The target was the HpcH/HpaI aldolase/citrate lyase domain-containing protein from Actinomycetes.

Target sequence: METARSFLFVPGNRPDRFAKAESAGPDLVILDLEDAVAPAEKERALHEVVPWAAAHGRCMVRVNGLSTPWGRSELEALRGAGVPIMLPKSDRVADLLEAAELSGGAPLLALVETPRGVQAASALADSGMVARLALGNVDLAASLGVDPASRAALAAARSALVAASAAASLPGPVDGVTTALDDPDRLVDDLDHAKEMGLTGRLCIHPRQVGPTNTAMSPSPAELAWAQGVLDAEGGGGVVVLDGAMLDAPVFDRARRLVARSRASRIDNI

Starting nanobody, numbered sequentially along the chain: QVQLQESGGGLVQPGGSLRLSCAASGTTDTIFKMGWYRQAPGKERELVASINIWDATEYAESVEGRFTISRDNVKNTLYLQMNSLKPEDTAMYYCRDEVRNSWGQGTQVTVSS

Predicted starting complex, target first:
């Protein structure tokens, strides 16, 4: 979860699609019980999702929120399944605590998709209850009255999540979705923007988005070489300069994360 | 700017069928969530049906089983198949982009009493 680059949604009521989603090669398949599943289907979807999740190690589940009739029982049903959980509309630390208790301590990905959630991002990240933050750009944009594809309109939200994650020593957050499904250049541009902002993964809503996301969110050979050079210099103590740049604790921390991401990418691709 | 254009309204007998269309332009994005709404004379505008990018649907209780919402992502077009029409289905029908809060101009459906 910490090093995952791509997160592919699949509707939890479509077990016929689970294997196809897995075969697209995302770092994690998100078996969705929330927005991808109509209310009348949610109980049936849970019965399809739990056995699949228990049998497959490269997935997570998006549950319904704790304010819904389904969320608590879904969290309880996932106790012992051994997979991470995405909690939608995360805006209260109390909800994270309850989700952790009900699920038996499953790793949580907090989906920040409300204005209150953006304002609470530091508290959510500092809670000790989440492994990572993710941006829900579509629902947030709807609440703000803006276009979900607007980088200017969502810049403050992205920066807040990145800052909150860094302050809590979490990985960079997962970026939202690209809805231009037939425009691969748009996805590449969105991935470049996410990297510039400090986001380290992306939510995918179509299998064809997985490959480009994995590539963009993997350390390049040049990035890995830089990070290794920084780590090779660390043993000298004091202030270190490499290629004209001062190396300090944040720079060493960034280099360590890049190396860890590179090693995880090799394991996940096998 | 997303622009929405409804079509397919008209006059039909009780028990008849109509298919409404809503063409979206001004974006190359697949619209994440769309809905059909209707407004009868003297009444508030109400949700009839909605569909999102995963094809998850919701229906007003009054139309469930009779109406079917669908979409064509390639054409960026929303449909409403209306079967077993009743006089109380008479209204102006509007298409909406639920995320951007954009509305079409509407298409009139009239079911003769």
């Amino acid at each position: 979860m910490e090093t995952a680059r791509s997160f592919l949604f699949v509707p939890g009521n479509r077990p016929d699609r689970f294997a196809k989603a897995e075969s697209a090669g995302p770092d994690l398949v998100i078996l969705d019980l929330e927005d991808a599943v109509a209310p009348a289907e949610k109980e049936r979807a849970l019965h399809e999702v739990v056995p699949w999740a228990a049998a497959h190690g490269r997935c997570m589940v998006r549950v319904n929120g704790l304010s819904t009739p389904w969320g608590r029982s879904e969290l309880e049903a996932l106790r012992g399944a051994g997979v991470p959980i995405m909690l939608p509309k995360s805006d209260r630390v109390a909800d994270l605590l309850e989700a952790a208790e009900l699920s038996g301590g499953a790793p949580l990905l907090a989906l920040v998709e409300t204005p209150r959630g953006v304002q609470a991002a530091s508290a959510l990240a500092d809670s000790g209850m989440v492994a990572r933050l993710a941006l829900g750009n579509v629902d947030l944009a709807a609440s703000l009255g803006v276009d979900p594809a607007s980088r200017a309109a969502l810049a403050a939200a992205r920066s807040a999540l990145v800052a909150a994650s860094a302050a809590a020593s979490l990985p960079g957050p997962v970026d939202g979705v690209t809805t231009a499904l037939d425009d691969p250049d748009r996805l590449v541009d969105d991935l470049d923007h996410a990297k510039e902002m400090g986001l380290t993964g992306r939510l995918c809503i179509h299998p064809r988005q997985v490959g480009p996301t994995n590539t963009a969110m993997s350390p390049s050979p040049a990035e890995l070489a830089w990070a290794q050079g920084v780590l090779d210099a660390e043993g000298g103590g004091g202030v270190v300069v490499l290629d004209g740049a001062m190396l300090d604790a944040p720079v060493f921390d960034r280099a360590r994360r890049l190396v860890a991401r590179s090693r995880a990418s090799r394991i996940d691709n096998i | 700017q997303v622009q929405l254009q409804e079509s397919g309204g008209g006059l039909v007998q009780p028990g008849g069928s109509l298919r409404l269309s809503c063409a979206a332009s001004g974006t190359t994005d697949t619209i994440f969530k769309m809905g059909w709404y209707r407004q009868a004379p003297g009444k508030e505008r109400e949700l009839v049906a909605s569909i999102n990018i995963w094809d998850a649907t919701e229906y007003a209780e009054s139309v469930e089983g009779r109406f079917t919402i669908s979409r064509d992502n390639v054409k960026n077009t929303l449909y409403l198949q209306m079967n077993s029409l009743k006089p109380e289905d008479t209204a102006m029908y509007y298409c909406r982009d639920e995320v951007r809060n954009s509305w079409g101009q509407g298409t009139q459906v009239t079911v003769s009493s």

All structures and binding outcomes described here were computed, and none was measured.

With D to E at position 29 in CDR1 and E to F at position 58 in CDR2, the nanobody was predicted to underperform its parent, the starting design. E29 kept the hydrogen bond to target T179 and the salt bridge to R186, and added a bond to the A180 backbone. F58 lost the glutamate's contact with target P39. That loss may have been responsible, but the mutations were not tested separately.

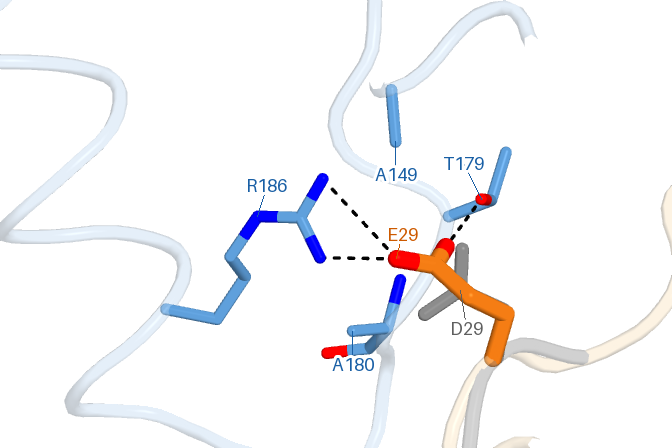
D to E at position 29 beside target A149, T179, A180 and R186, with the old side chain gray, the new one orange and the target blue. Here and below, any dashes link polar atoms that lie close in one sampled model; only those that persist from model to model count as bonds in the text.

As a result of T to V at position 30 and F to W at position 32, both in CDR1, predicted affinity was gained. V30, like threonine, made a backbone hydrogen bond with target T179 and lay against L181. Whereas F32 had reached only target V138, the larger indole also met V177, T179 and I205, probably covering this largely nonpolar patch more fully. Both mutations were carried forward.

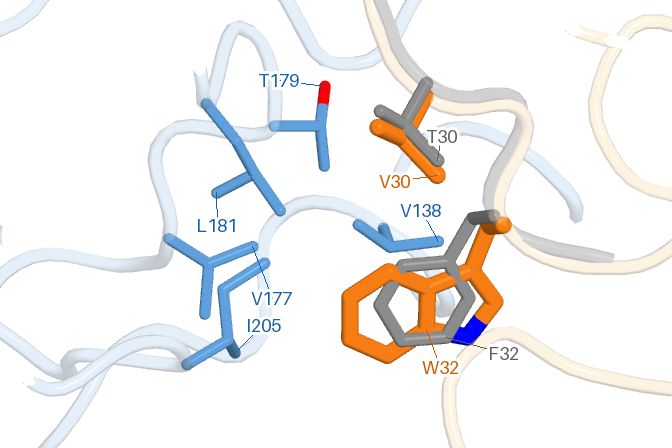
F to W at position 32 and T to V at position 30, with target V138, V177, T179, L181 and I205.

The change of A to V at position 56 in CDR2 seemed to help modelled binding. Alanine had touched only A38 in the parent, while valine spanned target A36, V37 and A38. Its two extra methyl groups plausibly suited this loop of small hydrophobic residues. Although binder D29 lost contact with target A180, the variant became the parent.

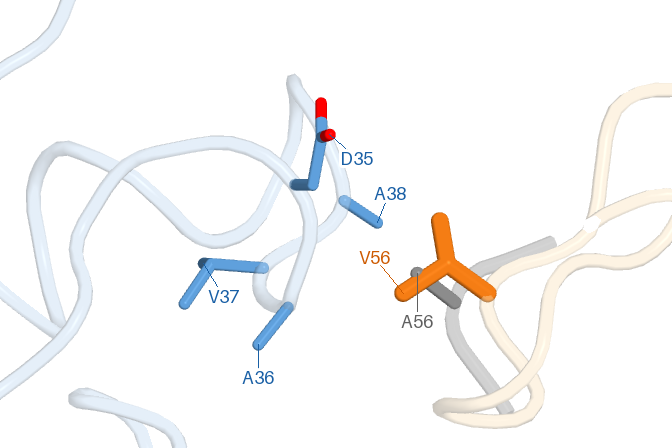
A to V at position 56, with target D35, A36, V37 and A38.

Following D to N at position 29, N to S at position 52 and V to H at position 56, the target was expected to be bound far more weakly. No reliable arrangement of the complex emerged, so the new contacts were unknown. The mutations removed the charge that paired with target R186, shortened the CDR2 side chain that bonded to the D35 backbone, and put a bulkier, polar ring in place of valine. Any of these could have contributed.

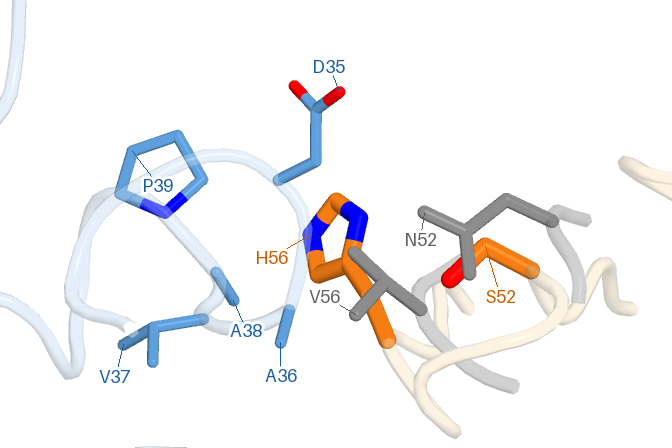
V to H at position 56 and N to S at position 52, with target D35 through P39.

Weaker binding was computed for W to F at position 32 together with V to T at position 99 in CDR3. F32 again reached only target V138. V99 had contacted target V138, A142 and P148, but the similarly sized, more polar threonine retained only P148. Reduced hydrophobic coverage at both sites was the likely cost.

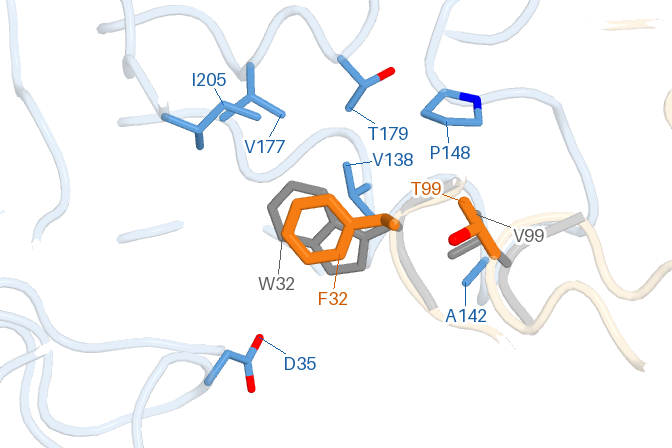
W to F at position 32 and V to T at position 99, with target residues including V138, A142, P148, V177, T179 and I205.

With V to K at position 30 and W to I at position 32, the binder fell far below the parent in the predictions. K30 formed a salt bridge with target D182 but lost the backbone bond to T179, and I32 gave up V177 and I205. The binder's CDR3 also lost packing against target A142, D147 and P148. One new charge pair evidently could not offset these losses.

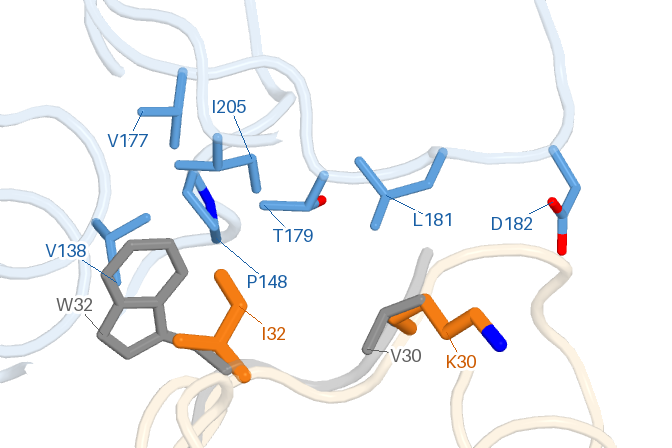
W to I at position 32 and V to K at position 30, with target residues including V138, V177, T179, D182 and I205.

Predicted affinity was essentially neither gained nor lost through V to I at position 99. Isoleucine met the same target residues as valine, V138, A142 and P148, suggesting room for an extra carbon but little reward for it. The parent was retained.

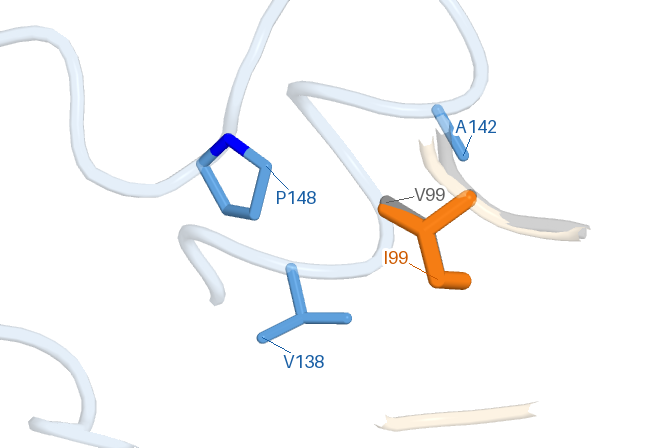
V to I at position 99, with target V138, A142 and P148.

The change of T to K at position 28 in CDR1 seemed to do little to modelled binding. Threonine had only grazed target A180, D183 and R186. Lysine formed a salt bridge with D183, and binder D29 gained a hydrogen bond to the A180 backbone. These additions brought no clear benefit, perhaps because water competes for such polar groups, and lysine was not kept.

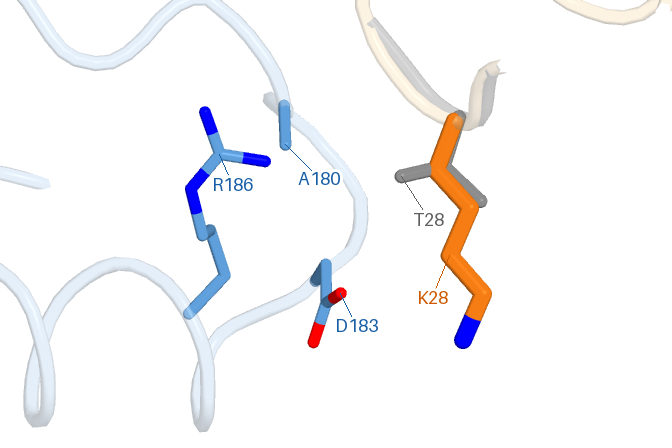
T to K at position 28, with target A180, D183 and R186.

Following M to L at position 34, the target was expected to be bound about as well as by the parent. Neither side chain made a lasting contact with the target, consistent with a conservative exchange outside the binding surface. Methionine stayed.

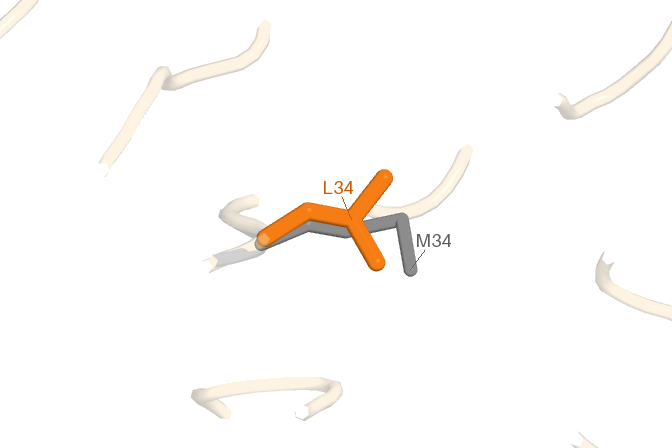
M to L at position 34, with no target residue near enough to be drawn.

Tighter binding was computed for the combination of T to R at position 28, D to G at position 55 and V to I at position 99. R28 lay against target D183, formed a salt bridge with it and hydrogen-bonded to the D182 backbone, while binder D29 gained a bond to the A180 backbone. Position 55 in CDR2 had no persistent target contact before or after, and I99 kept the partners of valine. Since I99 had been neutral alone, arginine's several hydrogen-bond donors offered a plausible explanation, although an effect of glycine on the loop could not be excluded. All three mutations entered the parent.

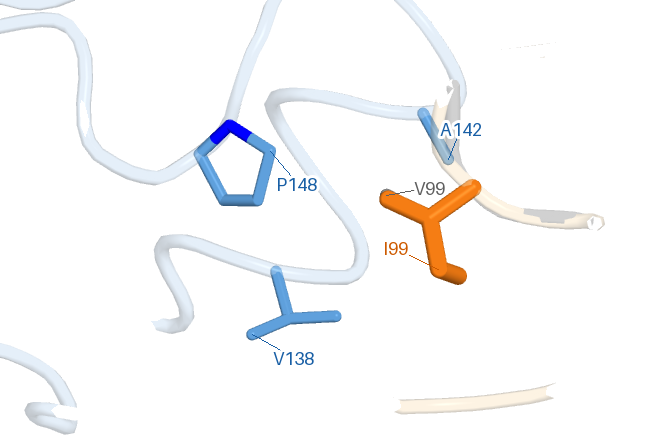
V to I at position 99, with target V138, A142 and P148.

With D to Y at position 29 and V to D at position 30, the binder was predicted to underperform the parent by a wide margin. Y29 contacted target A149, A180 and R186, but replaced the R186 salt bridge with a hydrogen bond and lost the bonds to T179 and A180. D30 kept its backbone bond while placing a charge beside hydrophobic target L181, probably an unfavorable pairing. Binder R28 also lost its bond to D182 and its packing against D183.

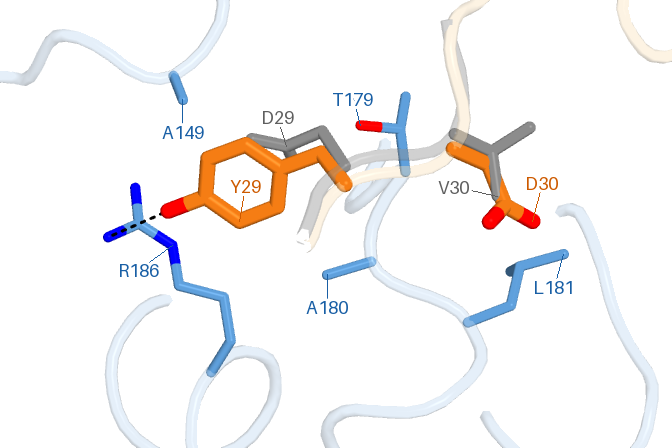
D to Y at position 29 and V to D at position 30, with target A149, T179, A180, L181 and R186.

As a result of R to Y at position 100 in CDR3, predicted affinity was lost. Arginine had rested against target D147 and P148 and formed a salt bridge with D147. Tyrosine touched V146 and D147 but offered no complementary charge, and binder D29 lost its hydrogen bonds to T179 and A180. This single mutation suggested that the charge pair mattered, possibly also by steadying the wider interface.

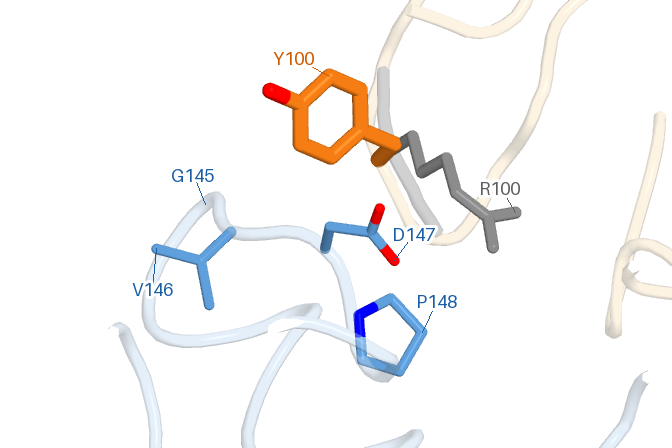
R to Y at position 100, with target G145, V146, D147 and P148.

Changing V to A at position 56 and R to L at position 100 seemed to hurt modelled binding severely. A56 withdrew from target A36 and V37, keeping only A38. L100 still touched target D147, but without the salt bridge or the P148 contact. The size of the decline probably reflected the weakening of two separate sites.

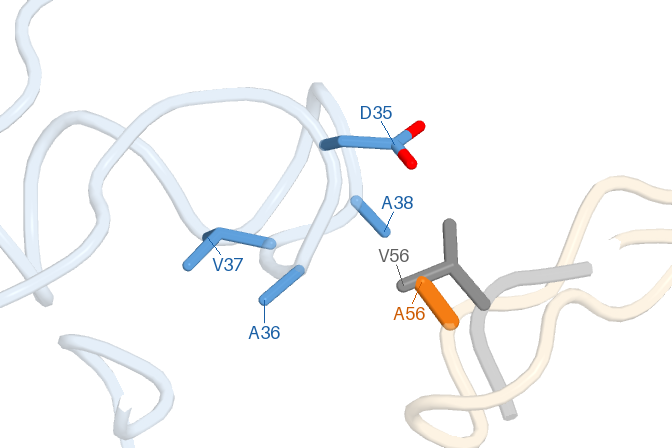
V to A at position 56, with target D35, A36, V37 and A38.

Following D to S at position 29, V to I at position 30 and R to I at position 100, the target was expected to be bound less well than by the parent. S29 touched target T179 but lost both hydrogen bonds and the R186 salt bridge, while I100 only brushed V146, D147 and P148. I30 preserved the contacts of valine, so the two missing charge pairs were the likelier cause.

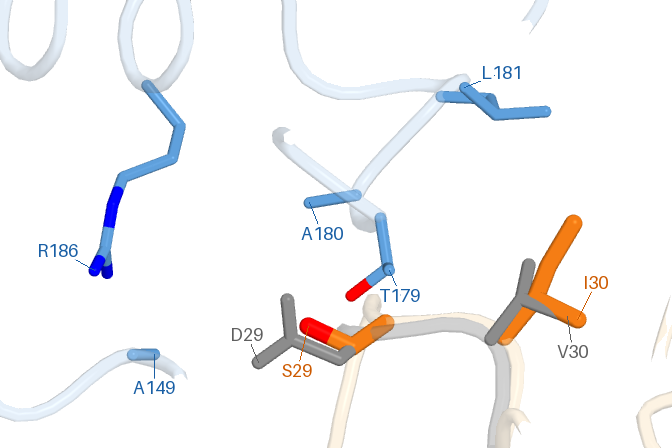
D to S at position 29 and V to I at position 30, with target A149, T179, A180, L181 and R186.

Much weaker binding was computed for I to M at position 53 in CDR2 with R to Y at position 100. M53 settled against target I205, which isoleucine had scarcely reached, while binder W54 lost its own contact with that residue. Y100 hydrogen-bonded to target D147 but could not replace the salt bridge, and CDR1 contacts shifted as well. Because tyrosine alone had cost less, methionine may have added harm by displacing W54.

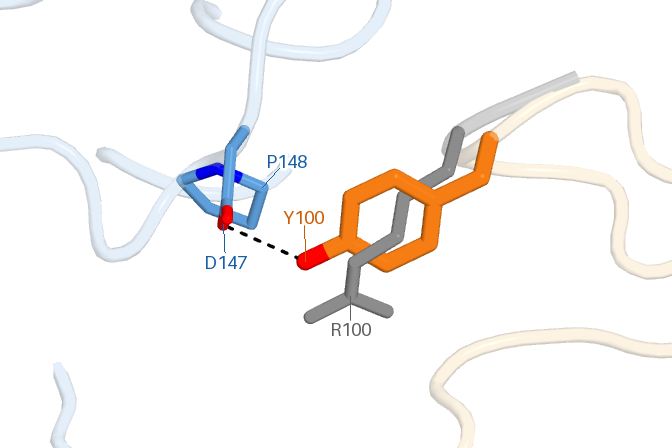
R to Y at position 100, with target D147 and P148.

The best design overall carried R28, V30, W32, G55, V56 and I99. It had a confidently modelled interface and was predicted to bind far better than the starting nanobody.

Final sequence: QVQLQESGGGLVQPGGSLRLSCAASGTRDVIWKMGWYRQAPGKERELVASINIWGVTEYAESVEGRFTISRDNVKNTLYLQMNSLKPEDTAMYYCRDEIRNSWGQGTQVTVSS

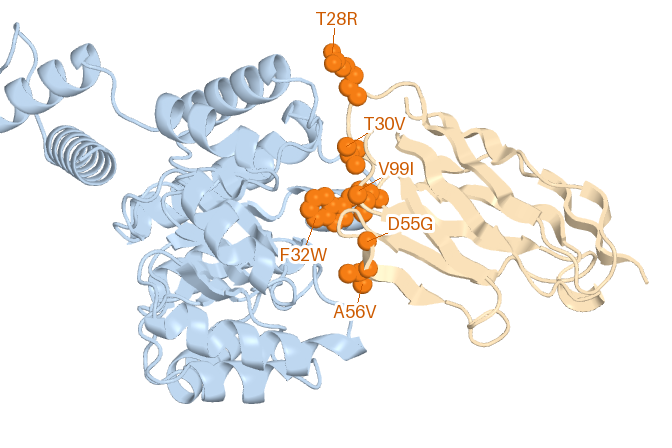
The final complex, with the target pale blue, the binder pale orange and side chains that differ from the start as orange spheres.

The predictions favored a binder that combined hydrophobic coverage with complementary charges. Its nonpolar contacts came from a large aromatic, W32, against target V138, V177, T179 and I205, from V56 along target A36 to A38, and from valine or isoleucine at position 99 against target V138, A142 and P148. V30 lay beside target L181, with its backbone bonded to T179. W54, never mutated, covered target F9, P11, D35, A36 and I205, while N52 bonded to the D35 backbone. The favored charge pairs joined binder D29 to target R186, R100 to D147 and, less certainly, R28 to D183.

The predictions argued against smaller side chains at positions 32 and 56, charges at position 30, a polar residue at position 99, crowding of W54, and loss of charge at position 29 or 100. Most of these cautions rested on combined mutations; only the preferences for valine over alanine at position 56 and arginine over tyrosine at position 100 were isolated.